How can an antibody grip a surface where aromatic rings and glycines lie among charged side chains? It must cover the greasy patches without stranding polar groups. That is the problem posed by this site on a bacterial XRE family transcriptional regulator.

Target: MNEPLTEHLLSELVNSPDPKAFVESRTFDAPTLTEYLNRLLQDRGMKYKEVARAADLDETYAWYIFAGRRNPTRNKLLQIAFGMRLTVQETQRLLQAGGISRLYPKNRRDAIIIYSLQKGATLLQAEGELYGFGEQTIIEN

Starting antibody Fv: VH: EVQLVESGGGLVQPGRSLKLSCLASGSEISDFQIKWIRQAPGKGLEWVASIFASGDKIYYADTVKGRFTISRDNARNTLYLQMTSLRSEDTALYYCAARLFSRKGRLRFFWGPGTVVTVSS VL: EIVLTQSPTTMAASPGEKVTLNCLASSSIYMITWYQQKSGASPKLWIYGSSRLASGVPNRFSGSGSGTSYSLAISSMEAEDVATYYCLHHSRNGLDTFGAGTKLELK

HC and LC mark the binder's heavy and light chains, each numbered sequentially, and all other residues are the target's. Every structure and outcome here is computed, with nothing measured. Each mutant is built on and compared with the incumbent, the best design so far.

## Mutant 1

Q: Could LC M31F give the binder a tighter hold?

A: Yes, a tighter hold is predicted. In CDR-L1, methionine lies against Y131 and G134, and phenylalanine keeps both while reaching E135. A broad, rigid ring probably covers this patch better. The mutant becomes the incumbent.

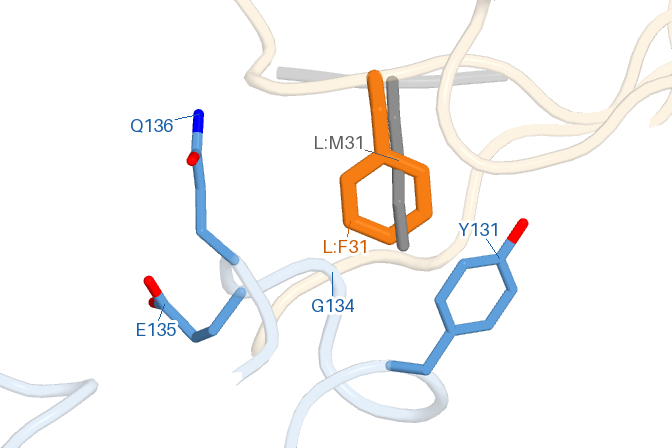
LC M31F beside Y131, G134 and E135, with the old side chain gray, the new one orange and target residues blue. Each close-up shows one of several predicted models, with close polar atoms joined by dashes; only those that persist from model to model count as bonds in the text.

## Mutant 2

Q: Should I worry that HC A53S with HC K57F might wreck binding?

A: No, the pair is predicted to enhance it. In CDR-H2, HC F57 trades lysine's salt bridge with E129 for packing against Y115, E129 and F133, while HC S53 brushes Q125 and E129. The aromatic neighbors plausibly suit a ring, though neither change is tested alone. Both carry forward.

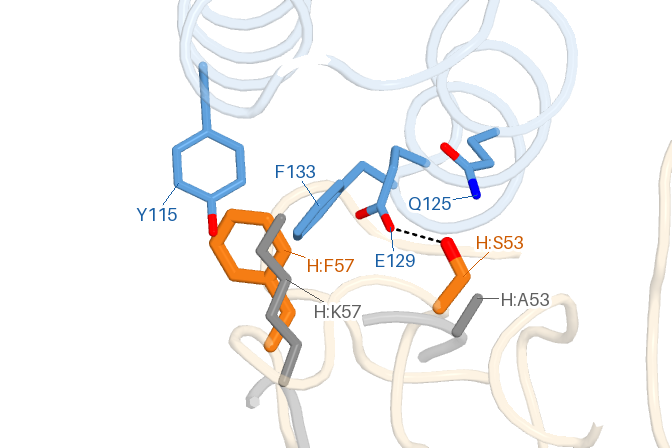
HC K57F and HC A53S near Y115, Q125, E129 and F133.

## Mutant 3

Q: Does binding get worse or better with HC G55S?

A: Most likely neither, by prediction. Neither residue makes steady target contact from this CDR-H2 position, though LC R52 loses a hydrogen bond to N141. The incumbent stays.

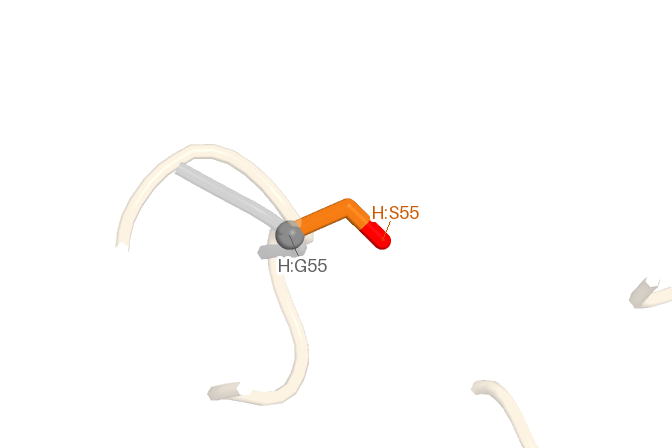
HC G55S, with no target residue close enough to draw.

## Mutant 4

Q: Is HC S54A with LC R92S a better, worse or equivalent binder?

A: Equivalent, as modelled. HC 54 gives up only glancing CDR-H2 contacts with Y115 and E129. In CDR-L3, LC 92 bonds to R108 through its backbone, which serine can do equally well. Neither change is kept.

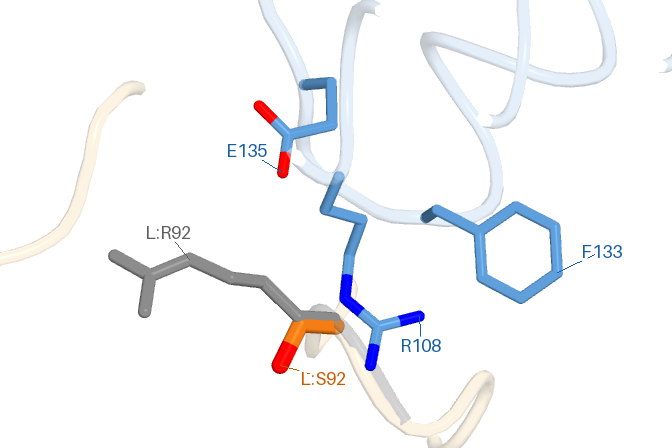
LC R92S near R108, F133 and E135.

## Mutant 5

Q: Could HC S53T with HC R103Y tighten the hold?

A: No, the predicted hold stays similar. Threonine still grazes E129. In CDR-H3, tyrosine rests on target D56 and L124, which arginine only skims in the incumbent, but this brings no evident gain. The incumbent stands.

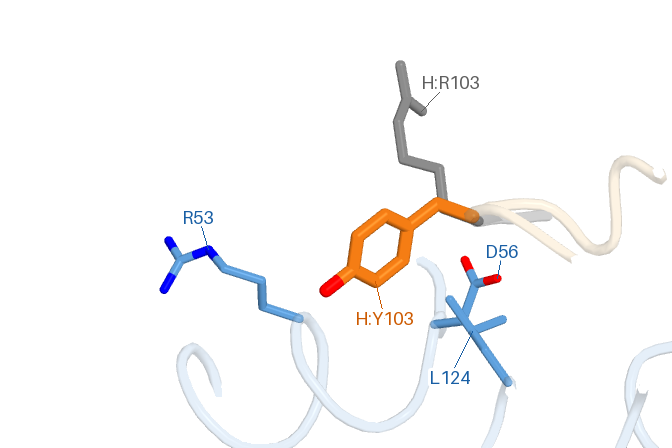
HC R103Y near target R53, D56 and L124.

## Mutant 6

Q: Might HC G105Y with HC L107K wreck binding?

A: Yes, binding is predicted to worsen greatly. Neither new CDR-H3 residue holds steady contact, and leucine's packing on Y131 is gone. The HC K104 backbone bond to target D56 and the LC T33 bond to Y131 also break. New polar contacts elsewhere apparently cannot compensate, and the mutant is dropped.

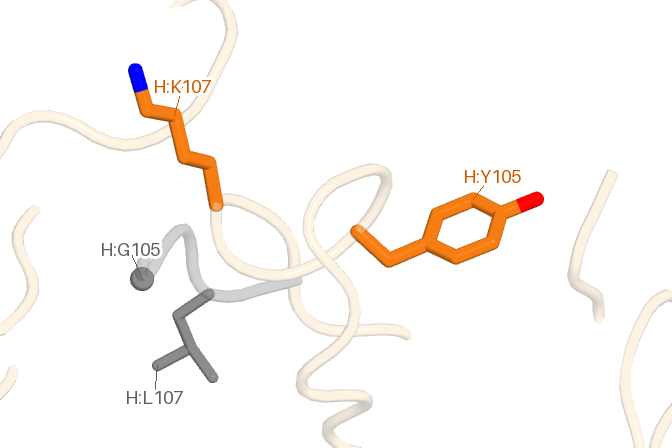
HC G105Y and HC L107K, with the old binder laid onto the new pose and no target residue close enough to draw.

## Mutant 7

Q: Is binding worse or better with HC D56L, HC Y59H, LC Y30A and LC F31L?

A: Much worse, the prediction says. In CDR-H2, leucine cannot reproduce aspartate's hydrogen bond to Y115 or salt bridge with K119, although histidine still meets F133. In CDR-L1, the smaller residues give up packing on G134, E135 and Q136. The blame cannot be divided, and all four are discarded.

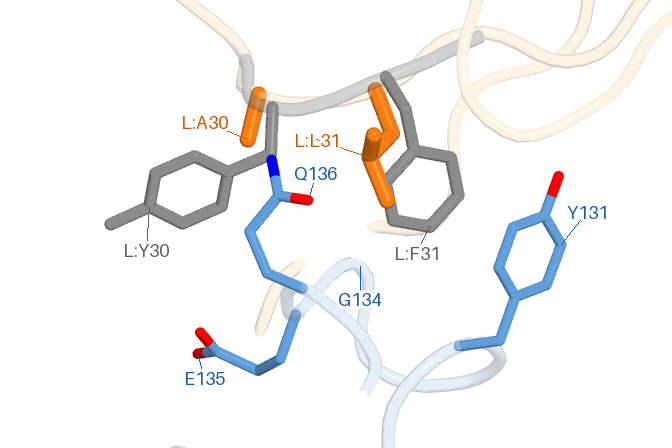
LC F31L and LC Y30A near Y131, G134, E135 and Q136.

## Mutant 8

Q: Evaluate HC F52L: better, worse or equivalent?

A: A worse binder is predicted. Phenylalanine in CDR-H2 spans E129, G132 and F133, whereas leucine misses G132, and HC F57 slips off E129. A flat ring probably fits over the glycine better than a branched chain. Phenylalanine stays.

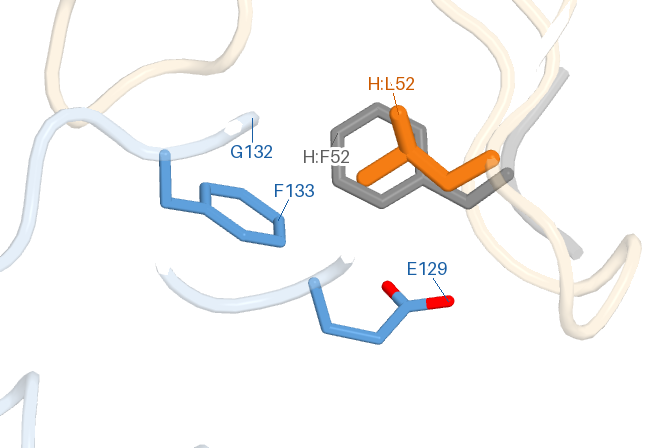
HC F52L beside E129, G132 and F133.

## Mutant 9

Q: Could HC G105V give a tighter grip?

A: No, a looser one is expected. Glycine's light contacts with target D56 and I139 vanish, as does the neighboring HC K104 backbone bond. That bond also breaks in the tyrosine mutant, suggesting that CDR-H3 needs glycine's flexibility or small size here. Glycine stays.

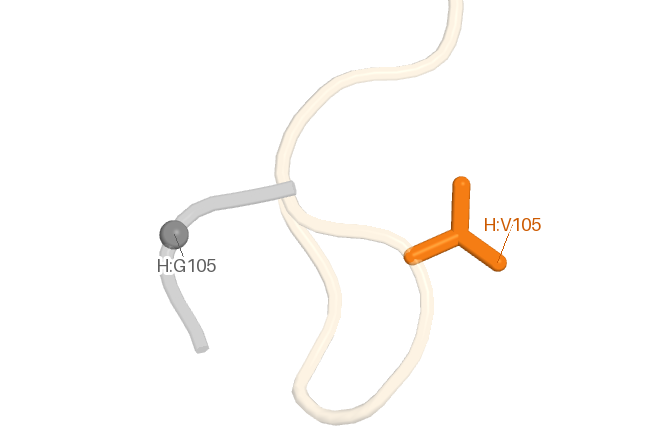
HC G105V, with the old binder laid onto the new pose and no target residue close enough to draw.

## Mutant 10

Q: Should I fear for binding with HC F101Y?

A: Yes, it is predicted to weaken. This CDR-H3 ring keeps E127, G128 and Y131 and adds L124, while HC F57 loses E129. The contacts do not clearly explain the decline, though burying a hydroxyl may be costly. The incumbent remains.

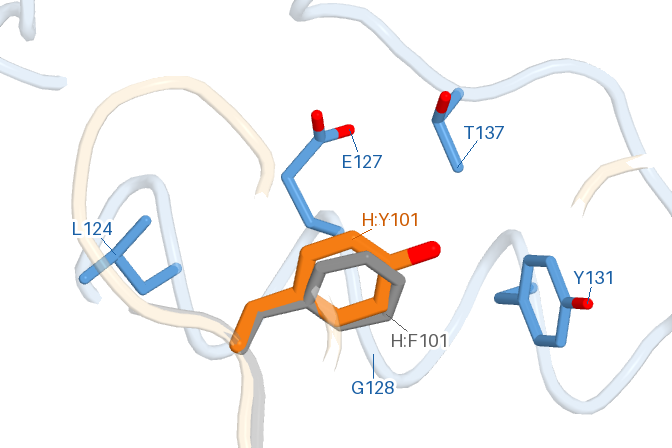
HC F101Y among L124, E127, G128, Y131 and T137.

## Mutant 11

Q: Do HC D31A, HC F101G, LC T33K and LC H90K make binding worse or better?

A: Far worse, by prediction. No reliable pose emerges, so only the old contacts can be read. HC D31 in CDR-H1 has no steady partner, but the other three all meet Y131. Removing a ring and crowding two lysines there plausibly spoils the fit. None is kept.

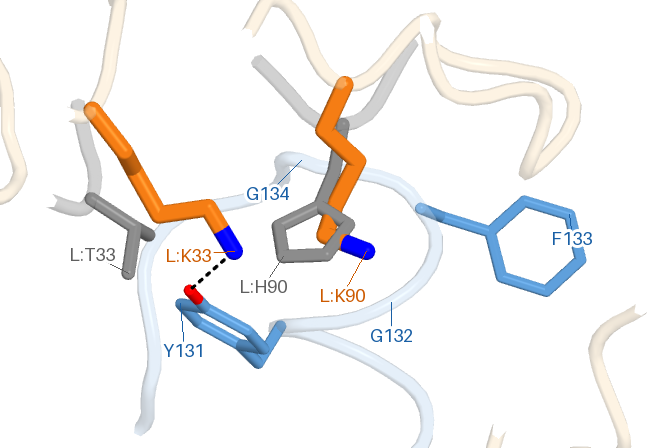
LC H90K and LC T33K near Y131, G132, F133 and G134.

## Mutant 12

Q: How does the mutant with HC S54K, LC T33Y, LC R52E and LC G94A rate?

A: As a far worse binder in the model, with no trustworthy pose. In the incumbent, LC T33 bonds to Y131 and LC R52 in CDR-L2 to N141, while the other two sit close to the target. Added bulk or reversed charge could be responsible. The incumbent stays.

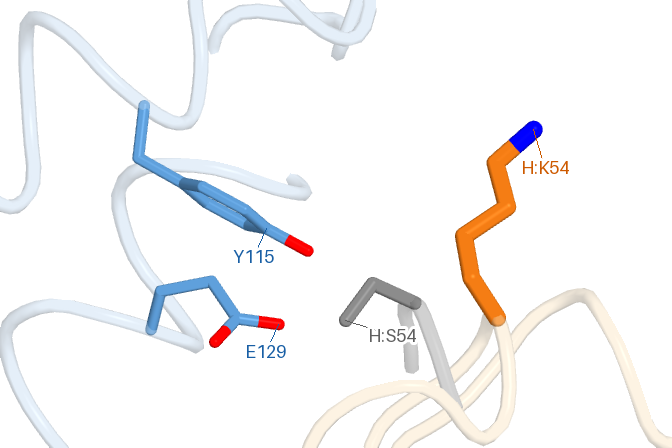
HC S54K near Y115 and E129, with the mutant laid onto the earlier design's pose.

## Mutant 13

Q: Could HC F52L, HC R103Y, HC K104A and LC I32V tighten the hold?

A: No, the computed hold is looser. Leucine again misses G132, which may be enough to explain it. Tyrosine packs on target D56, alanine preserves the backbone bond to it, and valine in CDR-L1 skims Y131 as isoleucine does. The mutant is set aside.

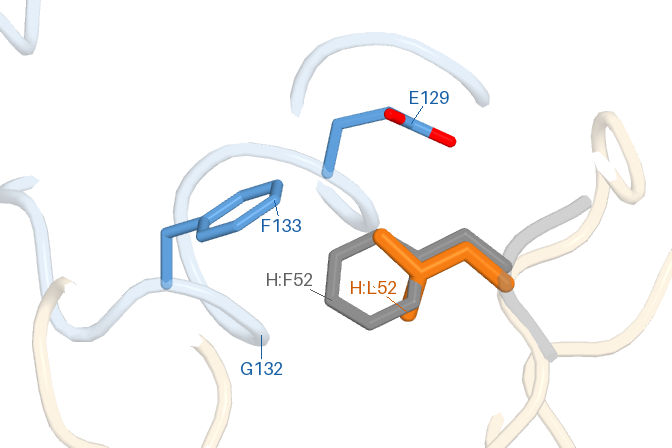
HC F52L near E129, G132 and F133.

## Mutant 14

Q: Are HC F52I and HC F57V cause for worry?

A: Yes, binding is predicted to suffer. Isoleucine retains only E129, and valine merely grazes Y115. Both positions let go of F133, suggesting that branched side chains lack the rings' reach. Both phenylalanines stay.

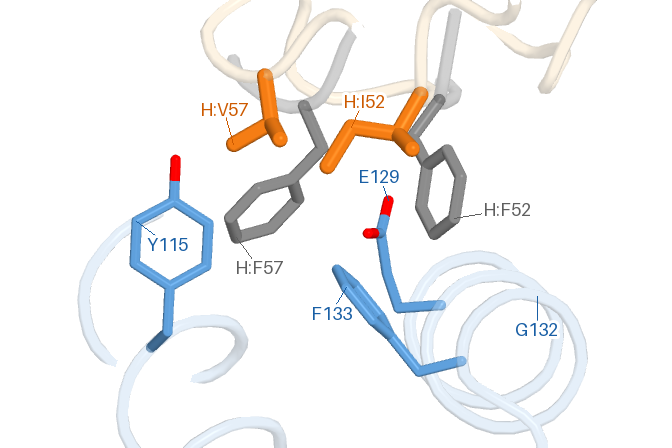
HC F52I and HC F57V near Y115, E129, G132 and F133.

## Mutant 15

Q: Is binding worse or better with HC F52Y, HC D56I, LC G49Y and LC R92W?

A: Much worse, as computed. HC Y52 keeps its packing and adds a bond to the G132 backbone, but isoleucine forfeits the polar links to Y115 and K119. LC Y49 in CDR-L2 and LC W92 replace backbone bonds to Y131 and R108, respectively, with packing. Lost polar pairings may outweigh the gains, and nothing carries forward.

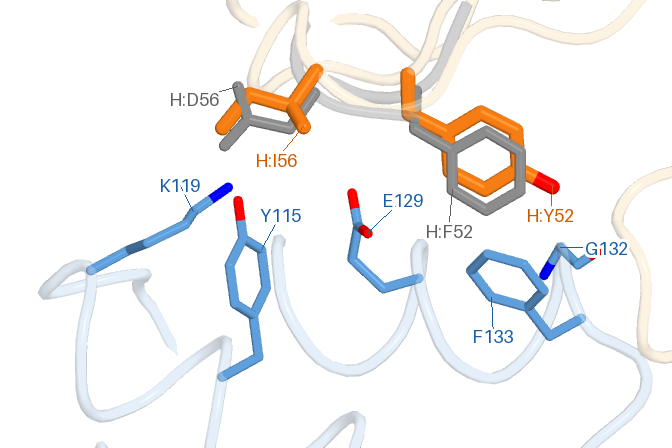
HC F52Y and HC D56I near Y115, K119, E129, G132 and F133.

## Mutant 16

Q: Evaluate HC G55S, HC S102T, LC Y30N and LC R92S together: better, worse or equivalent?

A: A better binder is predicted. LC N30 exchanges tyrosine's packing on E135 and Q136 for hydrogen bonds to the G134 backbone and, through its own backbone, to Q136. LC S92 keeps its R108 bond and adds packing. HC S55 remains out of contact, and HC T102 in CDR-H3 still skims L124. Asparagine plausibly suits this polar loop, but no mutant isolates it. All four are kept.

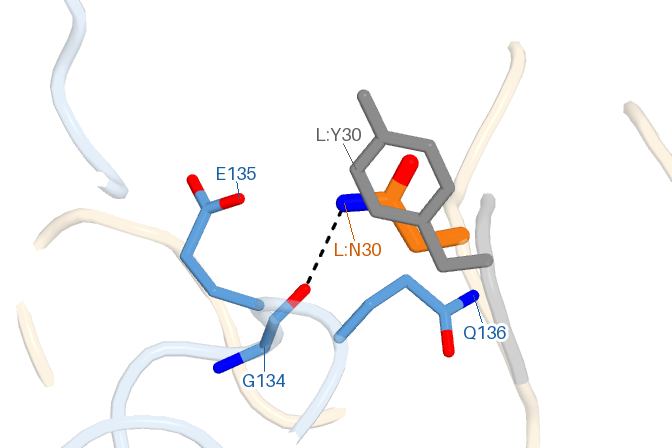
LC Y30N beside G134, E135 and Q136.

## What the target wants

Mutant 16 is the best design overall, predicted to bind far better than the start through a confidently modelled interface. It carries HC A53S, G55S, K57F and S102T, with LC Y30N, M31F and R92S.

Final design: VH: EVQLVESGGGLVQPGRSLKLSCLASGSEISDFQIKWIRQAPGKGLEWVASIFSSSDFIYYADTVKGRFTISRDNARNTLYLQMTSLRSEDTALYYCAARLFTRKGRLRFFWGPGTVVTVSS VL: EIVLTQSPTTMAASPGEKVTLNCLASSSINFITWYQQKSGASPKLWIYGSSRLASGVPNRFSGSGSGTSYSLAISSMEAEDVATYYCLHHSSNGLDTFGAGTKLELK

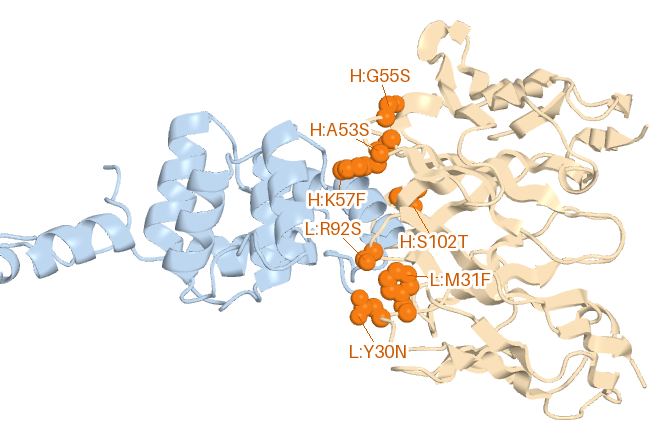
The final complex, with the target pale blue, the binder pale orange and side chains that differ from the start as orange spheres.

The predictions favor phenylalanines along the target's helix and adjoining loop: HC 52 and HC 57 around E129 and F133, and HC 101 and LC 31 against Y131. They also favor keeping HC L107, LC T33, LC G49 and LC H90 around Y131, and HC D56 paired with Y115 and K119, although these are changed only in combination. The best design adds small polar residues at LC 30 and LC 92, while HC 55 and HC 103 appear tolerant.

The predictions argue against branched replacements for the HC 52 ring, a hydroxyl on HC F101, bulk at HC G105, and lysines crowded around Y131.